The surface covered by this antibody Fv is a patch of helices, strands and loops on an Xcc1710-like domain-containing protein from Burkholderiales. Aromatic and aliphatic side chains lie among glutamates and arginines, so a binder has to accommodate both nonpolar and charged groups.

Target sequence: MKFQLDEPQGGNSISRHDARGVWVNGQPHTASVLVPWKGEVVAWPPSRFEELQPAHFEAIKALNPELVVFGSGARLRFPSPALWRGLVEARIGFEVMDLAAACRTYNVLASEGRNVLAALLIEG

Starting design: VH: EVQLVESGGGLIQPGGSLRLSCSASEFKIRLAAMTWVRQAPGKGLEWVSIIRIAGYSKYADSVKGRFSISRDDSRNTLYLQMNSLRAEDTAVYYCARRGPGGDGTFSYDTLDIWGQGTMVTVSS VL: QSALTQPPSASGSPGQSVTISCTGTRSDIEDLFFLSWYQQHPGKAPKLIISEYSKRPSGVPARFSGSKSGNRASLTVSGLQTEDEADYYCSSIEFDSRITVFGTGTKVTVL

Predicted starting complex, target first:
């Protein structure tokens, strides 16, 4: 039996977001996080958009998502493709949006059974 | 079979308006980035517009302010509203899906499924 | 909208090989990282034949191959057949905007 394939809800959901952070599975996160479809929510080091480095996106490959939904914070900002090019090389999709849209999009994709990961930049 | 079918082309006078439709089958357009590409008679392919999963869109400079891309997720249909049409807008218009389209077999930024096109002729 | 540069035409006899170049002329299309090739027969929609420089989707004959070197990519059609007579387009993306750009197109004629 394959445990991950049989879970109907995927395991994670983003229930709330505001200026202070996001709530994943009812738990508040006030710093940047990676929210995989299944498994633990992972702390994500960057705290400002300008601090993004390729290594931050390379760390996502180990979680093996089909698609990354990147929330750039309160405003839509596009990270240089050089930062996430490694994801595309690994056949991982990459979509950029503001934090609010990322939370909504994550929930829709996860509820449809997609192996989505939300990479949420929370600037505090 | 995953398919895209365009409709709504025809003959229109300069300054007129026309709305193109693109019906998708066997995948949900809300889960994919969708694109319009056009080809003037005897000419090459020209990108026109994209709508991404989160719902924002971009346009070629040649159509900005005149064309509007949208989708109706409940009807699984993509639209291109074309206003203030000009003779140089005469082309076959294709809709295309930008991968991954949910099956994971193609790279993220390719156009893996195309419709057969609909002809728009702008002539007085 | 920017174009990638391709030769306007190429030709060969059945059984020969034809190679088409695609060259990026702008810095925002570095290394042609997101490069694909499309085949278009007259009156038909384009069809994806190569993705990620060299990968063939299911159903594309092995005689189609792609490669790249820096900002230059190549499509080779070996063992040329009459049905390979078509227009061929390379495609990539603008670096910052991720907007699709198409090459100028190459008409392949089978003699």
């Amino acid at each position: 039996m394959k445990f991950q394939l049989d879970e109907p809800q995927g395991g994670n959901s983003i229930s709330r977001h505001d200026a202070r952070g996001v709530w994943v599975n009812g738990q508040p996160h006030t710093a940047s996080v990676l929210v995989p479809w299944k498994g633990e929510v992972v702390a994500w080091p960057p705290s400002r958009f300008e601090e993004l480095q390729p290594a931050h996106f390379e760390a996502i490959k180990a979680l093996n998502p089909e698609l990354v939904v990147f929330g750039s914070g309160a405003r839509l900002r596009f990270p240089s493709p050089a930062l996430w090019r490694g994801l595309v090389e690994a056949r991982i999709g990459f979509e950029v949006m503001d934090l609010a849209a990322a939370c909504r999009t994550y929930n829709v994709l996860a509820s449809e059974g997609r192996n989505v990961l939300a990479a949420l930049l929370i600037e505090g | 079979e995953v398919q895209l079918v365009e409709s709504g082309g025809g003959l229109i006078q300069p300054g007129g308006s026309l709305r193109l439709s693109c019906s998708a089958s066997e995948f949900k357009i809300r889960l994919a980035a969708m694109t319009w590409v056009r080809q003037a008679p005897g000419k090459g392919l020209e990108w026109v517009s994209i709508i991404r999963i989160a719902g924002y869109s971009k346009y070629a400079d040649s159509v900005k302010g005149r064309f509007s891309i949208s989708r109706d997720d409940s009807r699984n249909t993509l639209y291109l509203q074309m206003n203030s049409l000009r003779a140089e807008d005469t082309a076959v218009y294709y809709c295309a899906r930008r991968g991954p389209g949910g099956d994971g077999t193609f790279s993220y930024d390719t156009l893996d499924i195309w419709g057969q096109g609909t002809m728009v002729t702008v002539s007085s | 909208q920017s174009a990638l540069t391709q030769p306007p035409s190429a030709s060969g006899s059945p059984g020969q090989s034809v190679t088409i170049s695609c060259t990026g002329t702008r810095s925002d299309i570095e290394d042609l990282f997101f490069l694909s090739w499309y085949q278009q027969h007259p009156g038909k929609a384009p069809k994806l034949i190569i993705s990620e420089y060299s990968k063939r989707p299911s159903g594309v004959p092995a005689r189609f191959s792609g490669s790249k070197s820096g900002n230059r990519a190549s499509l080779t059609v070996s063992g040329l057949q009459t049905e390979d007579e078509a227009d061929y387009y390379c495609s990539s993306i603008e670096f910052d905007s991720r907007i699709t750009v198409f090459g100028t197109g190459t008409k392949v004629t089978v003699l």

Nothing here has been measured in an experiment: the structures and all effects on binding are a model's predictions. Residues are numbered sequentially along each chain, not by an antibody convention.

In the starting design, heavy-chain K28 and R30 form salt bridges with target E112, and heavy-chain R52 forms one with target E95. Heavy-chain A54 and Y56 lie against target M97, while light-chain F33, F34 and F95 cover the target helix that carries W84, R85 and V88. Each new design is made from, and compared with, the best one so far, called the parent.

The first design makes the substitution R98->G in light-chain CDR-L3, and it scores below the parent. The arginine rests against target W84 and hydrogen-bonds to the backbone of target F94. Glycine has no side chain for either task, and the model finds no reliable placement for this variant. The arginine probably serves as an anchor, offering both a long stem for packing and a hydrogen-bonding tip.

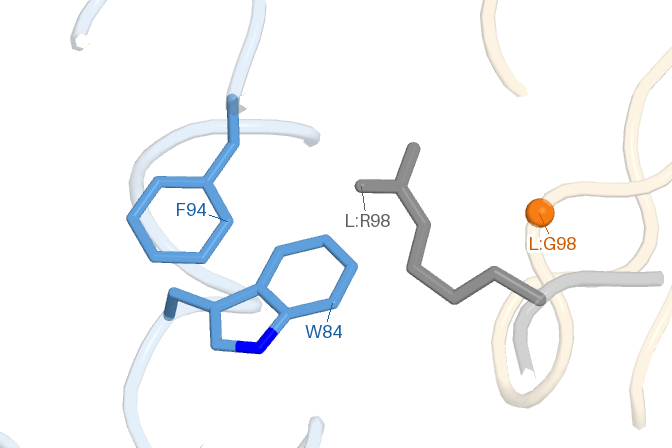
Light-chain R98->G is shown near target W84 and F94, with the old side chain in gray, the new residue in orange and target residues in blue. Each close-up shows one of several predicted models, with close polar atoms joined by dashes; the description keeps to bonds found in a majority of the models.

Light-chain E52->M, in CDR-L2, is predicted to be damaging. The glutamate only grazes target V88 and R91, yet with methionine the complex cannot be modelled with confidence. Such faint contacts do not explain the result, although a negative charge near the target arginine may be useful even without close pairing.

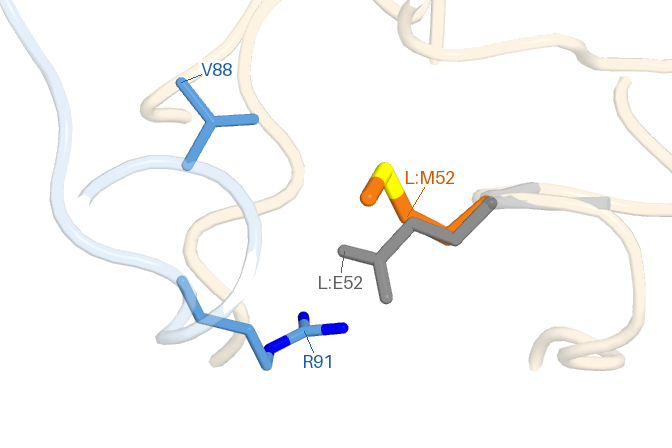
Light-chain E52->M is shown near target V88 and R91, with the variant laid onto the parent's pose.

With heavy-chain R30->Q, in CDR-H1, the modelled interaction gets stronger. The arginine's salt bridge to target E112 disappears, and the glutamine makes no lasting contact in its place, so the contacts alone do not account for the gain. One possibility is that a second positive charge is superfluous where heavy-chain K28 already pairs with the same glutamate. This design becomes the parent.

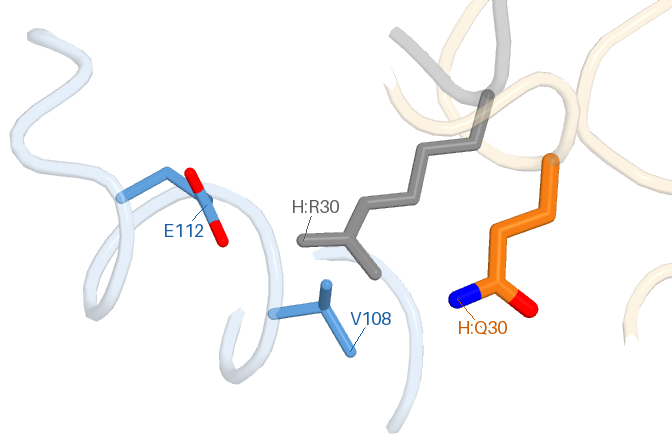
Heavy-chain R30->Q is shown beside target V108 and E112.

The next design carries heavy-chain Y108->L, in CDR-H3, and underperforms in silico. Tyrosine lies against target G93, whereas leucine leans on target R91 instead. A glycine leaves the backbone exposed, and in this setting a broad ring may cover it better than a shorter, branched side chain does. The parent keeps its tyrosine.

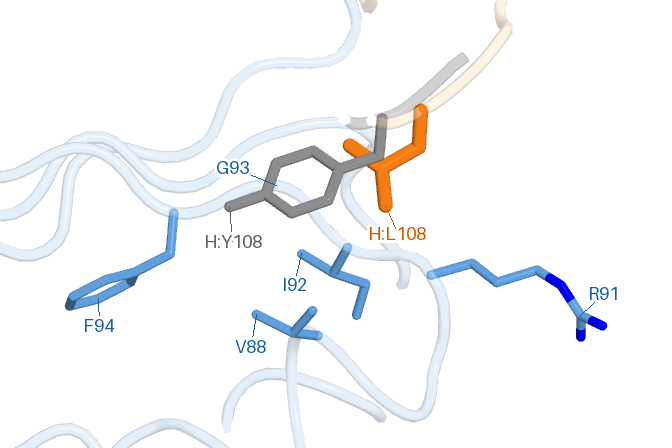
Heavy-chain Y108->L is shown with target V88 and the stretch from R91 to F94.

Combining heavy-chain Y108->K with light-chain Y53->P, in CDR-L2, and light-chain R98->S makes the modelled interaction weaker. The lysine gives up target G93 and only brushes target R91, which bears the same charge. The proline sits more closely against that arginine than the light-chain tyrosine does. The serine scarcely reaches target W84 and lacks the hydrogen bond to target F94. The losses plausibly outweigh the proline's added contact, but the three effects cannot be separated, and none of the substitutions is kept.

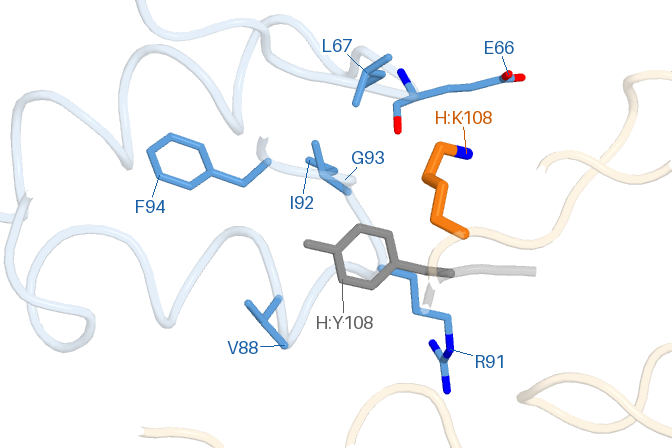
Heavy-chain Y108->K is shown among target residues including E66, V88, R91 and G93.

Heavy-chain A54->K, in CDR-H2, scores far below the parent. The alanine's methyl group fits against target M97, while the lysine variant yields no dependable model of the complex. The likely difficulty is that a long, charged side chain needs both room and water, and a close nonpolar contact offers little of either.

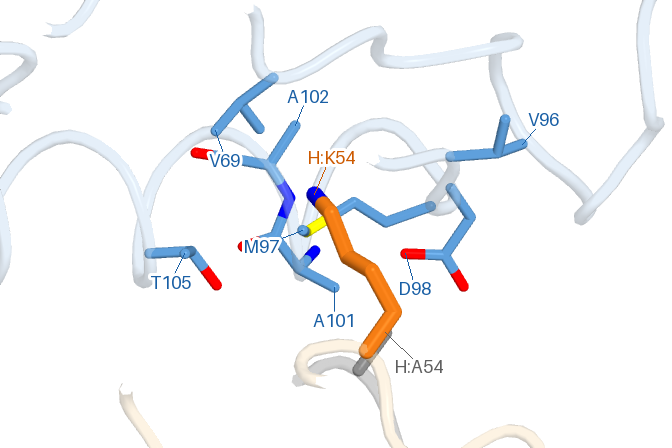
Heavy-chain A54->K is shown near target M97, A101 and T105, with the variant laid onto the parent's pose.

A design with three substitutions in heavy-chain CDR-H3, P100->T, G102->R and Y108->L, outperforms the parent in silico. Where the glycine merely grazes target R114, the new arginine hydrogen-bonds to target N64 and to the backbone of target P65. It also forms a backbone-to-backbone hydrogen bond with target E66 and lies along target E66 and R91. The threonine, like the proline before it, makes only glancing contacts, and the leucine settles on target V88 and G93. The binder shifts on the target as well: heavy-chain L31 comes against target E112, and heavy-chain I53 loses a contact with target M97.

The arginine's network is the most conspicuous change, but no design tests it alone. The same leucine is predicted to be damaging as a single substitution, so it may either fit differently in the altered loop or be compensated for by its companions. All three pass into the new parent.

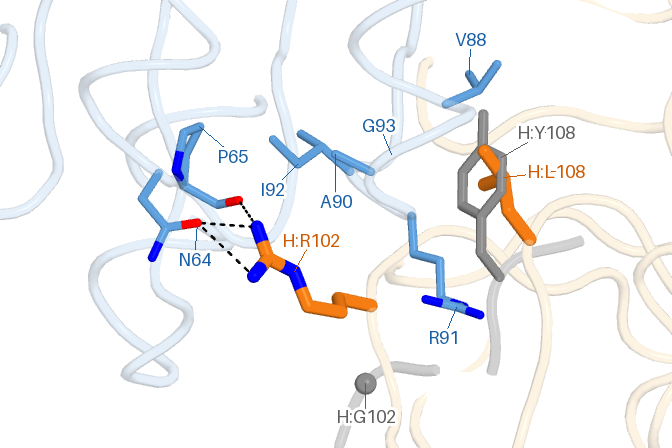
Heavy-chain Y108->L and G102->R are shown with target residues including N64, P65, V88, R91 and G93.

Heavy-chain Y56->F, in CDR-H2, together with heavy-chain R102->Y is predicted to be severely damaging. In the parent, the CDR-H2 tyrosine contacts target L76 and M97 and hydrogen-bonds to target D98. Phenylalanine, lacking the hydroxyl, lies against target F78 instead. In CDR-H3, the arginine's whole network gives way to faint contacts with target E66 and R114. Both substitutions remove hydrogen bonds, and either could contribute to the large drop.

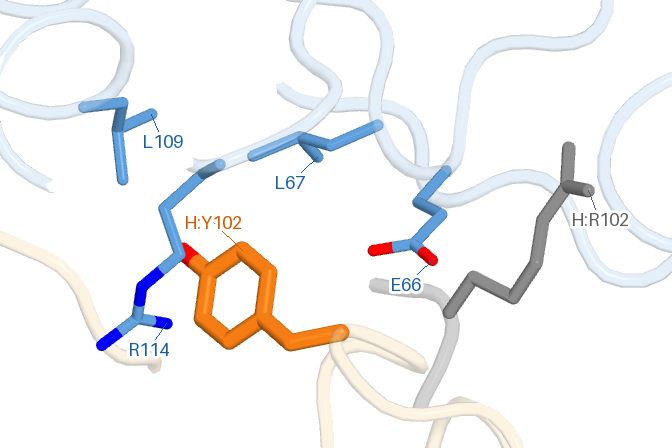
Heavy-chain R102->Y is shown near target E66, L67, L109 and R114, with the parent laid onto the new pose.

The modelled interaction also weakens when heavy-chain L108->F is paired with light-chain R98->K. Phenylalanine keeps the contact with target G93 but trades target V88 for R91. Lysine still rests on target W84, without the hydrogen bond to the backbone of target F94. The cost cannot be assigned to either one, though the lysine shows how a substitution can preserve charge and still lose a directional interaction.

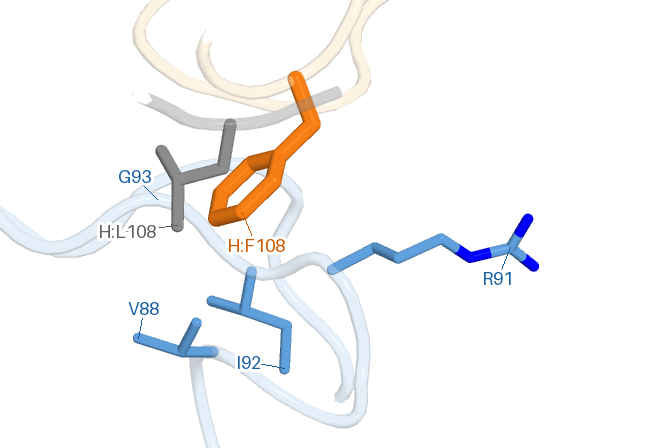
Heavy-chain L108->F is shown with target V88, R91, I92 and G93.

Heavy-chain T100->R, again with light-chain R98->K, gives a design that scores far below the parent. The threonine sits just within reach of target L67, G93, E95 and R114. An arginine could crowd this space or repel target R114, adding to any cost of the lysine. This remains conjecture, because the model cannot place the variant reliably.

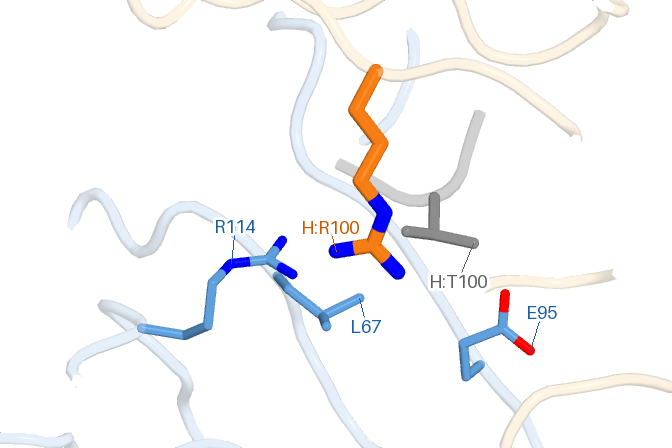
Heavy-chain T100->R is shown near target L67, E95 and R114, with the variant laid onto the parent's pose.

Light-chain E52->W underperforms in silico. In the current parent, the glutamate both lies against target R91 and forms a salt bridge with it. Tryptophan preserves the packing but cannot pair with the charge, and elsewhere heavy-chain L31 loses its contact with target E112. Since methionine is also predicted to be damaging here, the position appears to favor a carboxylate over nonpolar bulk.

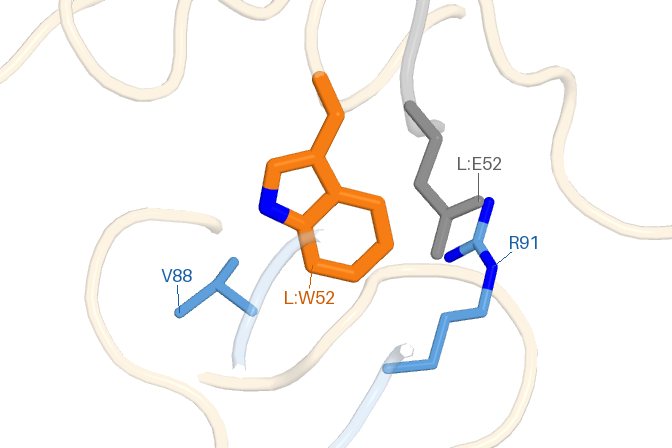
Light-chain E52->W is shown beside target V88 and R91.

Two heavy-chain substitutions, R52->Q in CDR-H2 and L108->S, are together predicted to be damaging. The neutral glutamine forfeits the salt bridge to target E95 and only skims target F78 and V96. The small, polar serine makes no persistent contact where leucine covers target V88 and G93, and heavy-chain R102 no longer packs against target E66. Charge pairing and packing are lost at once, so their shares are unknown. The parent is unchanged.

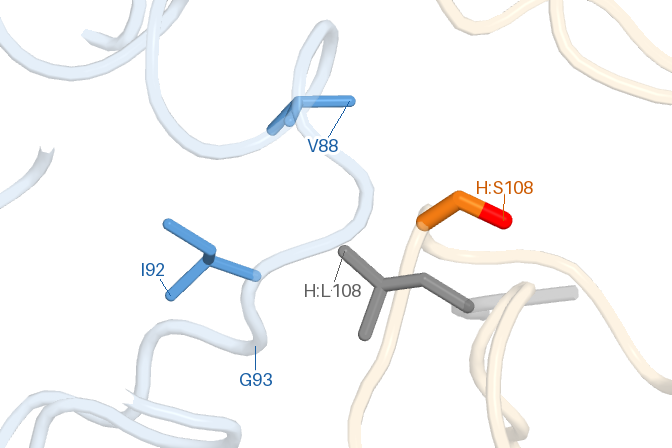
Heavy-chain L108->S is shown near target V88, I92 and G93.

Light-chain F33->Y, in CDR-L1, is predicted to be advantageous. The phenylalanine lies against target R85, whereas the tyrosine rests on target E89 and hydrogen-bonds to it. Nearby, light-chain F95 gains a contact with target W84, and light-chain D96 gains one with target P81. The added hydroxyl suits a helix face that carries charged groups, and it seems to help seat the neighboring CDR-L3 too. The substitution is carried forward.

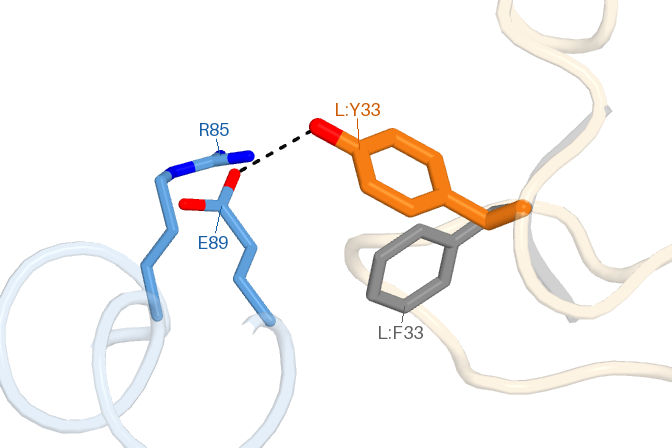
Light-chain F33->Y is shown with target R85 and E89, with the parent laid onto the new pose.

With heavy-chain A32->D in CDR-H1 and heavy-chain I53->L in CDR-H2, the design scores above the parent. The alanine has no stable contact, while the aspartate lightly touches target R114, whose charge complements its own. Leucine keeps the isoleucine's contact with target E95 and also reaches target T105, perhaps because it branches farther from the backbone. Heavy-chain L31 gains a backbone hydrogen bond to target R114. Either substitution or both may be responsible, and both are kept.

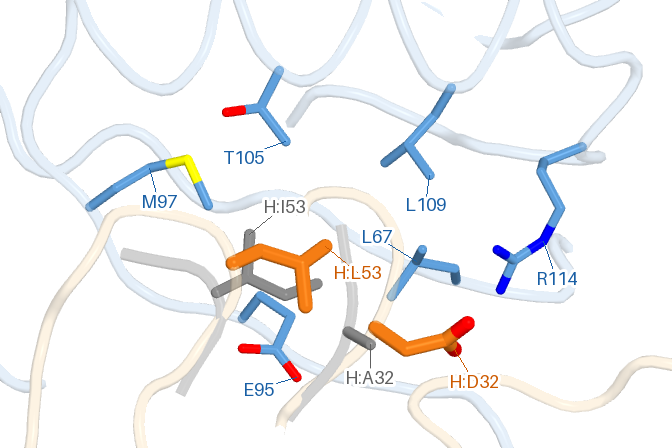
Heavy-chain I53->L and A32->D are shown with target residues including E95, T105 and R114.

This design is the best of the series, scoring far above the start with a confidently predicted interface. It carries heavy-chain R30->Q, A32->D, I53->L, P100->T, G102->R and Y108->L, along with light-chain F33->Y.

Final design: VH: EVQLVESGGGLIQPGGSLRLSCSASEFKIQLDAMTWVRQAPGKGLEWVSIIRLAGYSKYADSVKGRFSISRDDSRNTLYLQMNSLRAEDTAVYYCARRGTGRDGTFSLDTLDIWGQGTMVTVSS VL: QSALTQPPSASGSPGQSVTISCTGTRSDIEDLYFLSWYQQHPGKAPKLIISEYSKRPSGVPARFSGSKSGNRASLTVSGLQTEDEADYYCSSIEFDSRITVFGTGTKVTVL

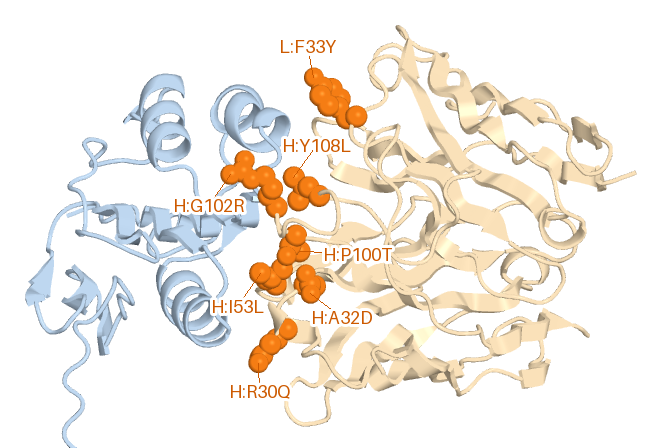
The whole final complex is shown with the target in pale blue, the binder in pale orange and the side chains that differ from the start as orange spheres.

Against this target, the predictions favor a binder that combines close packing with well-placed opposite charges. Heavy-chain K28, R52 and D103 pair with target E112, E95 and R114, respectively, although that aspartate also lies near the like charge of target E66. Light-chain E52 and D96 pair with target R91 and R85. Arginine appears suited to heavy-chain 102 and light-chain 98, where it both packs and hydrogen-bonds to the target backbone. Aromatic rings at light-chain 33, 34 and 95 cover the target helix from W84 to E89, with tyrosine preferred to phenylalanine at 33. Heavy-chain leucines at 31, 53 and 108 supply further packing, the last favored only as part of the altered CDR-H3, and a small side chain at heavy-chain 54 fits against target M97.

The predictions disfavor lysine at heavy-chain 54, nonpolar replacements for light-chain E52 and removal of the light-chain R98 side chain. Combined substitutions also argue, less directly, against arginine at heavy-chain 100 and against giving up heavy-chain R52 or R102. Not every available salt bridge is worth making: with target E112 already paired, the model prefers neutral glutamine to arginine at heavy-chain 30.